A binder at this site on an EthD family reductase from a Gammaproteobacteria bacterium faces a mixed surface. Small hydrophobic side chains offer little area to bury, while the charged and polar groups around them need partners to replace any water they lose. The binder here is a nanobody. All structures and effects on binding come from computation, not experiment.

Target sequence: MLKVLVLVHRRPGLTHEEFTRGYRDEVGPAVAQNVPGVIRYAQNHHPQQRDGSDAPWDGVGELWLADLAAWQRVQEFAASPAGQAVVDLEAKYIDRSRMTILVCDEVVMKDDGAEMPRPPQPLPADSGGAGGTASGA

Starting nanobody: QVQLAESGGGLVQPGGSLRLSCSASGGNLDFFDVGWYRQAPGKQRELVASIYAYNGGKTNYADSVKGRFTISRDNVEKRVYLEMNNLKPEDTAVYYCNAKVGSSEYWGQGTQVTVSS

Predicted complex (target, then binder):
């Protein structure tokens, strides 16, 4: 499993709050919906970041990809007309000149994130849509 | 289809300066690793300078041009430049833009640079 980390900085002139909202609410969905070959996408935000401190990044994107060929397709998408709308949206919030991209082989040392579910009991006859909410994601 | 175009070549006297430009149609050059290559008559094509798309745009130069040539990227105009200063007759060649993204590689048609008295 290939992991790509994208360390981003806010575009000069934005407040941290403006960046956080735009990155989360506009860039995030556009990447998730349009970038090919991405198995999982997550953004990492500062839990307390409300000011213009000298943090070494303003956000960290994480892309899970099958292999290097999948990452090459992402690079080609970003360079193509098909990627232009996503690229333009990123440029509204992100200072691309300060972007750092780290292509990594991910090694998972522990994975307790999914609870071991108790098997659900079969419903008696004919159950309606009583909502057991799936916990977790 | 990505196509590269070079400009800025010409005839210049020794000690003079030229600025080459590379642009792309059908793609956004900001996302390519870009290199300038040159080929003099009867010689092999050689790398002159390169600049990465990411991670601060690391540059690389051939020893013969270090200190005289500068490669740079303009992300607003979507262009890559080669500033050539203190030109010498040995710099006479056709200069080619090369661009790489993912598994793809593209070449321009070349621009002639002639350094002559």
């Amino acid at each position: 499993m290939l992991k790509v980390l994208v360390l981003v900085h806010r575009r000069p002139g934005l407040t941290h709050e403006e960046f956080t909202r735009g990155y989360r609410d506009e860039v995030g969905p556009a990447v998730a919906q349009n970038v090919p070959g991405v198995i999982r996408y997550a953004q990492n935000h500062h839990p307390q970041q409300r000011d213009g401190s000298d943090a070494p990044w303003d956000g960290v994107g994480e892309l899970w990809l099958a292999d290097l060929a999948a990452w090459q397709r992402v690079q080609e998408f970003a360079a193509s007309p098909a990627g232009q709308a996503v690229v333009d949206l990123e440029a509204k919030y992100i200072d691309r000149s300060r972007m750092t991209i780290l292509v990594c082989d991910e090694v998972v040392m522990k994975d307790d994130g999914a609870e071991m579910p108790r098997p659900p009991q079969p419903l008696p006859a004919d159950s309606g849509g009583a909502g057991g909410t799936a916990s977790g994601a | 289809q990505v196509q590269l175009a070079e400009s800025g070549g010409g005839l210049v006297q020794p000690g003079g300066s030229l600025r080459l430009s590379c642009s792309a149609s059908g793609g956004n050059l900001d996302f390519f690793d870009v290199g300038w290559y040159r080929q003099a008559p009867g010689k092999q094509r050689e790398l002159v300078a390169s600049i990465y798309a990411y991670n601060g745009g690391k540059t690389n130069y051939a020893d013969s041009v270090k200190g005289r040539f500068t490669i740079s990227r303009d992300n607003v105009e979507k262009r890559v430049y080669l500033e050539m200063n203190n030109l010498k007759p040995e710099d006479t060649a056709v200069y080619y833009c090369n661009a790489k993204v993912g598994s793809s590689e593209y070449w321009g048609q070349g621009t002639q640079v002639t350094v002559s008295s």

Numbering is sequential along each chain rather than following an antibody scheme. Mutations are always in the binder. Each design is built on and compared with the working design, the best so far, which is initially the starting nanobody.

## Design 1: F31L/Y54W

F31 in CDR1 rests against target A78, A79, V87 and R96, and Y54 in CDR2 against target R96 and I101. F31L/Y54W is predicted to diminish binding sharply. L31 loses target R96, and W54 only grazes target I101. The binder shifts, losing hydrogen bonds to both of those residues, perhaps because the larger indole fits poorly.

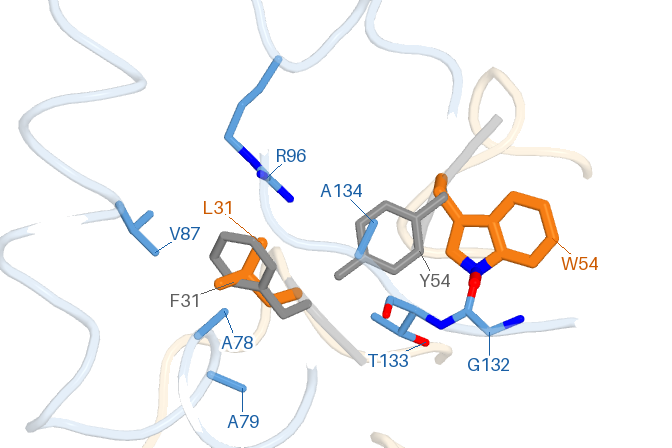
F31L/Y54W near target A78, A79, V87 and R96, with old side chains gray, new ones orange and target residues blue. The close-ups each come from a single predicted structure, whose polar contacts are dashed; some don't hold up in repeat predictions, and the text doesn't count them.

## Design 2: Y54H/S103Q

Y54H/S103Q replaces the tyrosine lying against target R96 and I101, and a CDR3 serine whose side chain and backbone hydrogen-bond to target E76. The pair is predicted to be harmless but no improvement, and is set aside. H54 keeps only target I101, while Q103 retains the backbone bond and hydrogen-bonds to target Q72. New backbone bonds elsewhere may help offset the losses.

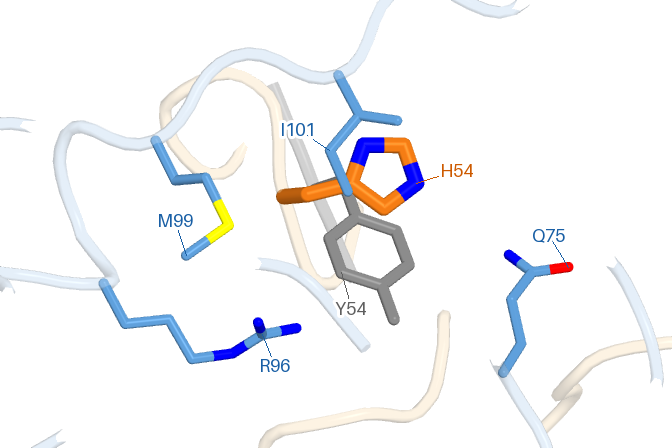
Y54H with target Q75, R96, M99 and I101.

## Design 3: F31K/S103Y

F31K/S103Y alters the ring covering target A78, A79 and V87, and the serine bonded to target E76. It comes out far behind in the prediction. No reliable binding mode emerges. Placing a charge on a hydrophobic patch is a plausible cost, although the bulky tyrosine may contribute.

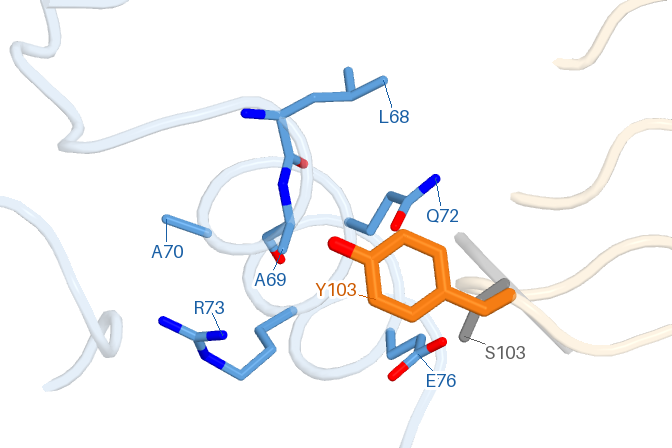
S103Y, laid onto the earlier design's pose, near target Q72, R73 and E76.

## Design 4: D30L/F32Y

In CDR1, the D30 backbone hydrogen-bonds to target R96, and F32 touches target A79. With D30L/F32Y, the nanobody is less likely to bind, by the model. Both interactions survive, so the contacts do not explain the decline.

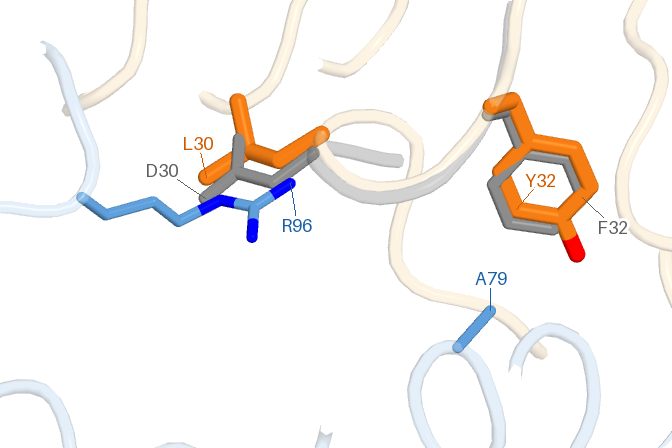
D30L/F32Y beside target A79 and R96.

## Design 5: G26M/F31L

G26M/F31L changes a CDR1 glycine that brushes target P81 and the ring on the hydrophobic patch. The combination is predicted to be very harmful. M26 settles against target P81, but L31 loses target A78 and R96, and the backbone bonds from binder N28 and D30 disappear. This suggests that CDR1 sits less well.

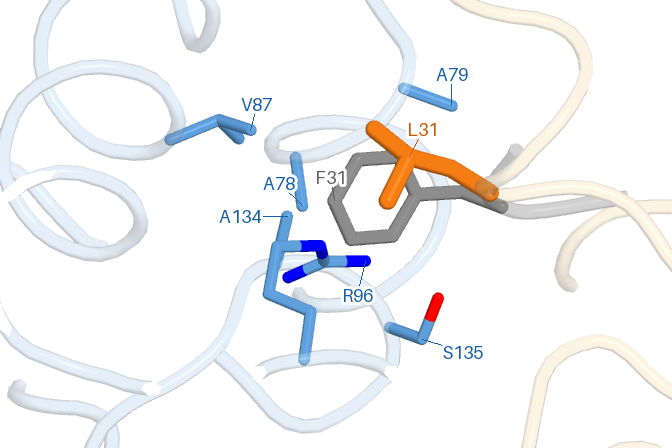
F31L with target A78, A79, V87 and R96.

## Design 6: N28T/F32Y

Both CDR1 residues replaced in N28T/F32Y meet target A79, N28 through a hydrogen bond between backbones and F32 through packing. Binding is predicted to diminish greatly, and the nanobody cannot be placed with confidence. Branching close to the backbone in threonine may disfavor the loop's shape, but its effect is not isolated.

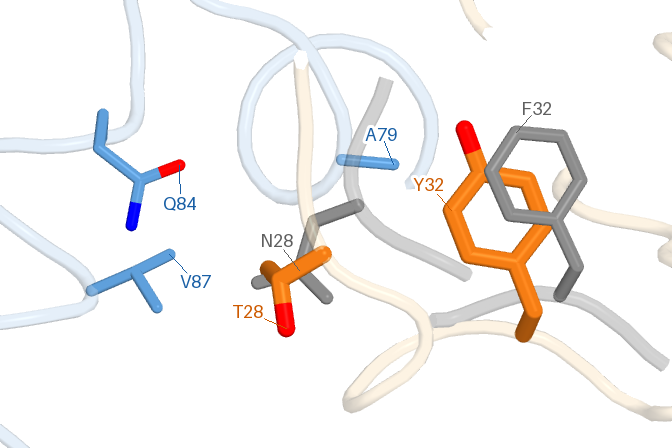
N28T/F32Y near target A79, Q84 and V87.

## Design 7: N28D/S103D

N28D/S103D puts carboxylates on residues that hydrogen-bond to target A79 and E76, respectively. In the prediction, it falls behind the working design. Both backbone bonds persist, but D103 loses the side-chain bond to target E76 and leans on target Q72. Repulsion between the neighboring acids is a likely penalty.

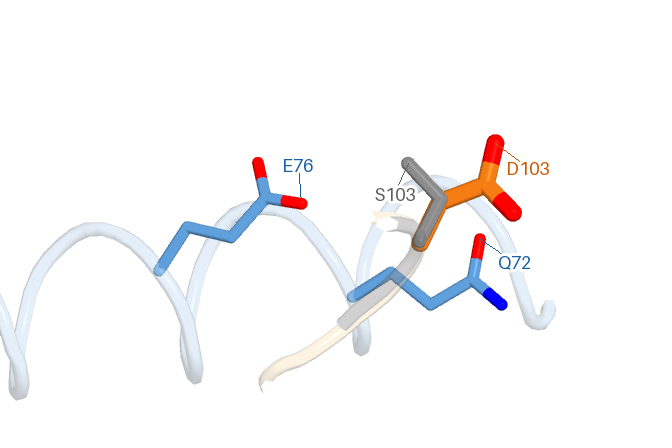
S103D beside target Q72 and E76.

## Design 8: D30G/F32R

D30G/F32R affects the aspartate whose backbone bonds to target R96 and the ring touching target A79. By the model, this design is far less likely to bind. Its placement is uncertain. Glycine may loosen CDR1, and arginine may be a poor partner for an alanine methyl group.

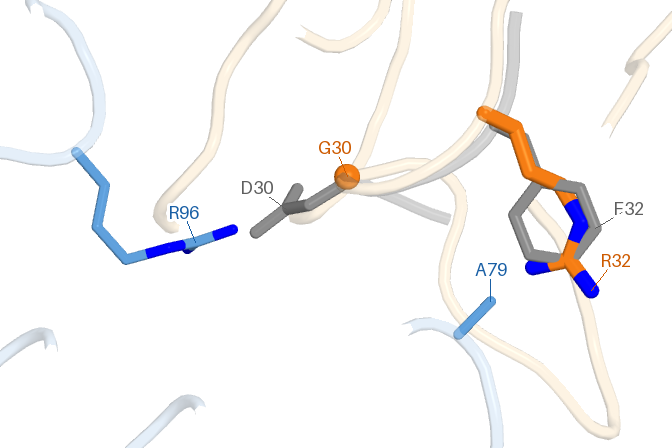
D30G/F32R with target A79 and R96.

## Design 9: F31V/F32M

F31V/F32M replaces the adjacent rings that together cover target A78, A79, V87 and R96. It is predicted to boost binding and becomes the working design. V31 holds the hydrophobic patch without reaching target R96, and M32 keeps target A79. Elsewhere, binder Y54 gains target M99 and binder K78 forms a salt bridge with target D88, while binder V101 leaves target E76.

Smaller or more flexible nonpolar groups may let the binder seat better, though neither mutation can be credited alone. Losing the contact with target R96 is therefore unlikely to explain the F31L results by itself.

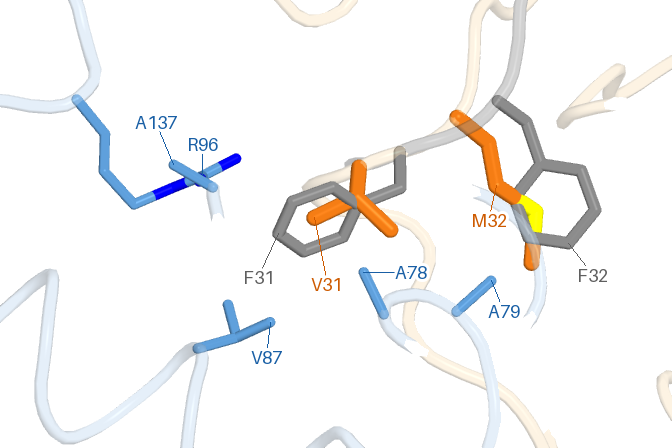
F31V/F32M near target A78, A79, V87 and R96.

## Design 10: N28I/V101Y

N28 now both touches and bonds to target A79, while V101 in CDR3 lies against target Q75 and A79. N28I/V101Y comes out far behind the new working design in the prediction. The model finds no dependable arrangement. Branched isoleucine may strain CDR1, or tyrosine may crowd the space that valine fills.

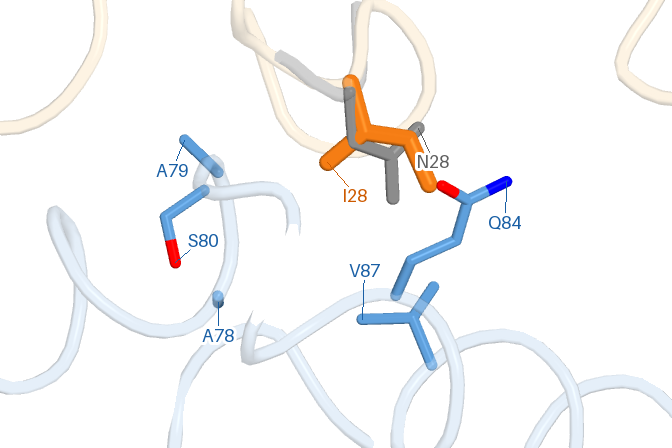
N28I with target A78, A79, S80, Q84 and V87.

## Design 11: N28Y/S104R

N28Y/S104R exchanges the asparagine at target A79 and a CDR3 serine that hydrogen-bonds to target E76. Predicted binding is essentially unchanged, so the working design stays. Y28 spreads over target A79, S80, P81 and Q84, and R104 forms a salt bridge with target E76. These and other gains may only compensate for the lost backbone bond to target A79.

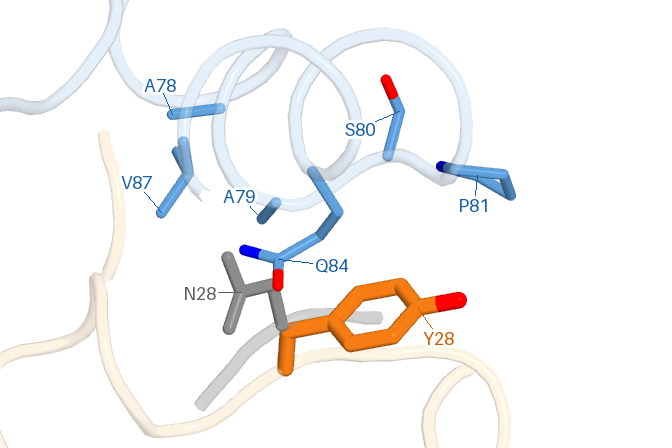
N28Y beside target A79, S80, P81 and Q84.

## Design 12: N28V/S104N

The same partners of target A79 and E76 change in N28V/S104N, which is predicted to be harmful. V28 keeps the backbone bond and touches target Q84, while N104 meets target E76 without a hydrogen bond. Valine branches near the backbone, as threonine and isoleucine do, and may likewise suit this loop poorly.

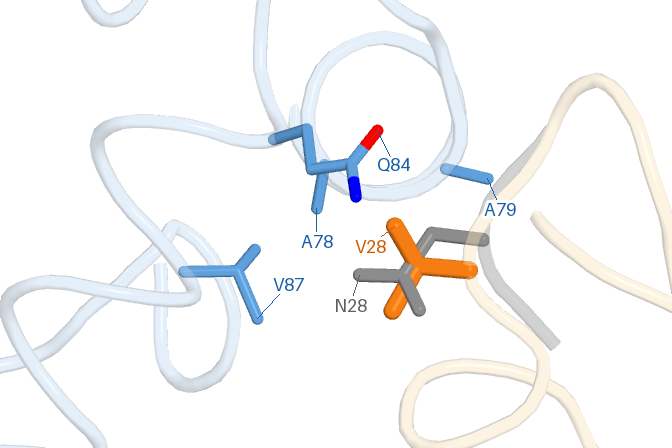
N28V near target A78, A79, Q84 and V87.

## Design 13: D30S/S104K

D30S/S104K replaces the aspartate bonded through its backbone to target R96 and the serine bonded to target E76. It comes out ahead in the prediction, and both mutations are carried forward. S30 makes no lasting target contact, K104 lies against target E76, and binder N28 gains a hydrogen bond to target Q84. That bond may help, as may a positive charge near the glutamate, although no salt bridge is modelled there.

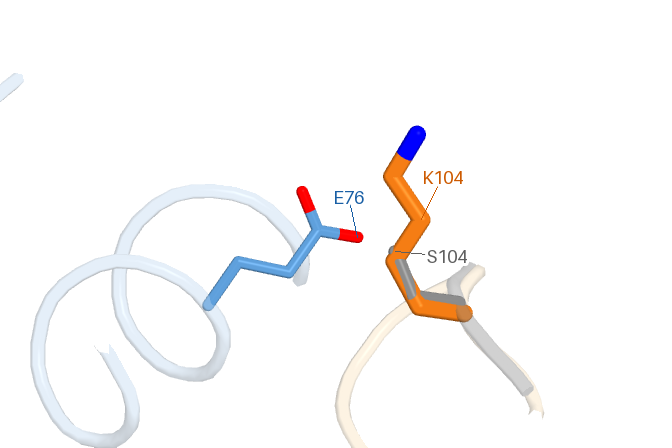
S104K beside target E76.

## Design 14: V31E/V101Y

V31 sits on target A78, A79 and V87, and binder V101 on target Q75 and A79. V31E/V101Y is predicted to diminish binding severely. E31 stays on the patch and adds a salt bridge to target R96, while Y101 trades target Q75 for E76. The bridge may not repay stripping water from a carboxylate, and tyrosine's bulk may add to the cost.

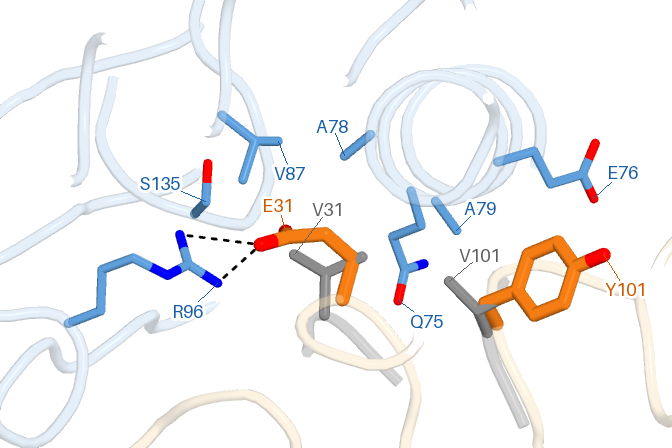
V31E/V101Y with target Q75, E76, A78, A79, V87 and R96.

## Design 15: M32F/N55M

M32 touches target A79, while N55 in CDR2 rests on target T100 and hydrogen-bonds to the backbone at target M99 and I101. M32F/N55M leaves the nanobody much less likely to bind, by the model. F32 still meets target A79, but M55 merely brushes target M99, and binder N28 loses its bond to target Q84. Losing asparagine's polar grip on the strand is a likely cause, though the restored ring may also matter.

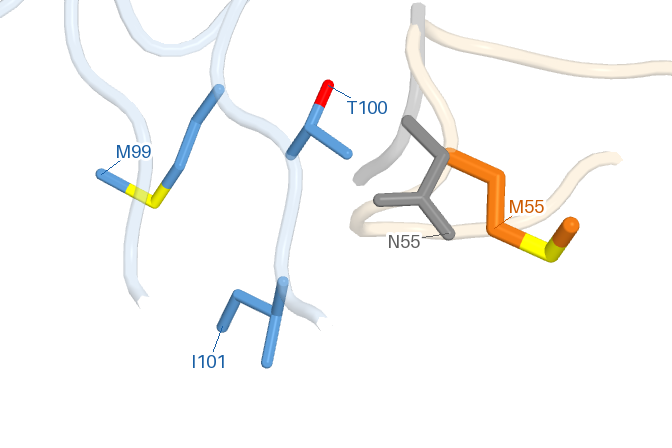
N55M near target M99, T100 and I101.

## The resulting nanobody

Design 13, carrying D30S/F31V/F32M/S104K, is the best overall and comes out far ahead of the starting nanobody in the prediction, with a confidently modelled interface.

Final sequence: QVQLAESGGGLVQPGGSLRLSCSASGGNLSVMDVGWYRQAPGKQRELVASIYAYNGGKTNYADSVKGRFTISRDNVEKRVYLEMNNLKPEDTAVYYCNAKVGSKEYWGQGTQVTVSS

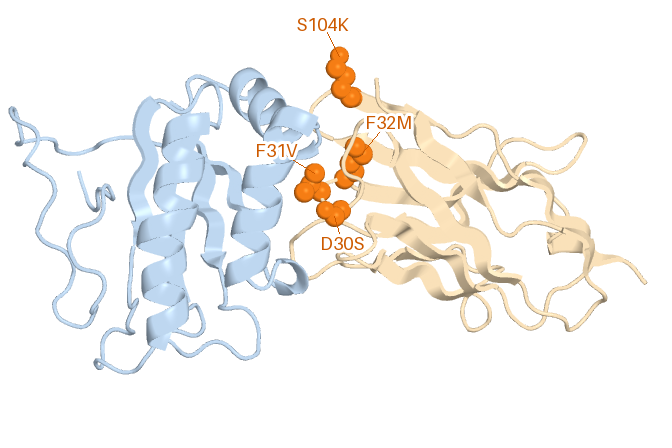
The whole final complex, with the target pale blue, the binder pale orange and the D30S/F31V/F32M/S104K side chains as orange spheres.

Because mutations come in pairs, preferences at single positions are inferences. The predictions favor modest nonpolar side chains around target A79: binder V31, which also covers target A78 and V87, together with M32 and V101. Binder N28 secures this helical surface through hydrogen bonds to target A79 and Q84. In CDR2, the predictions favor Y54, whose ring packs while the residue bonds to target R96, and N55, whose amide suits the target's strand backbone. At target E76, they favor a hydrogen-bond donor such as binder S103, with K104 alongside.

They disfavor designs with a charge or leucine at binder position 31, tyrosine or arginine at 32, branching near the backbone at 28, tryptophan at 54, methionine at 55, tyrosine at 101 or an acid at 103. Extra contacts, even salt bridges, do not ensure better predicted binding when shape or polarity is mismatched.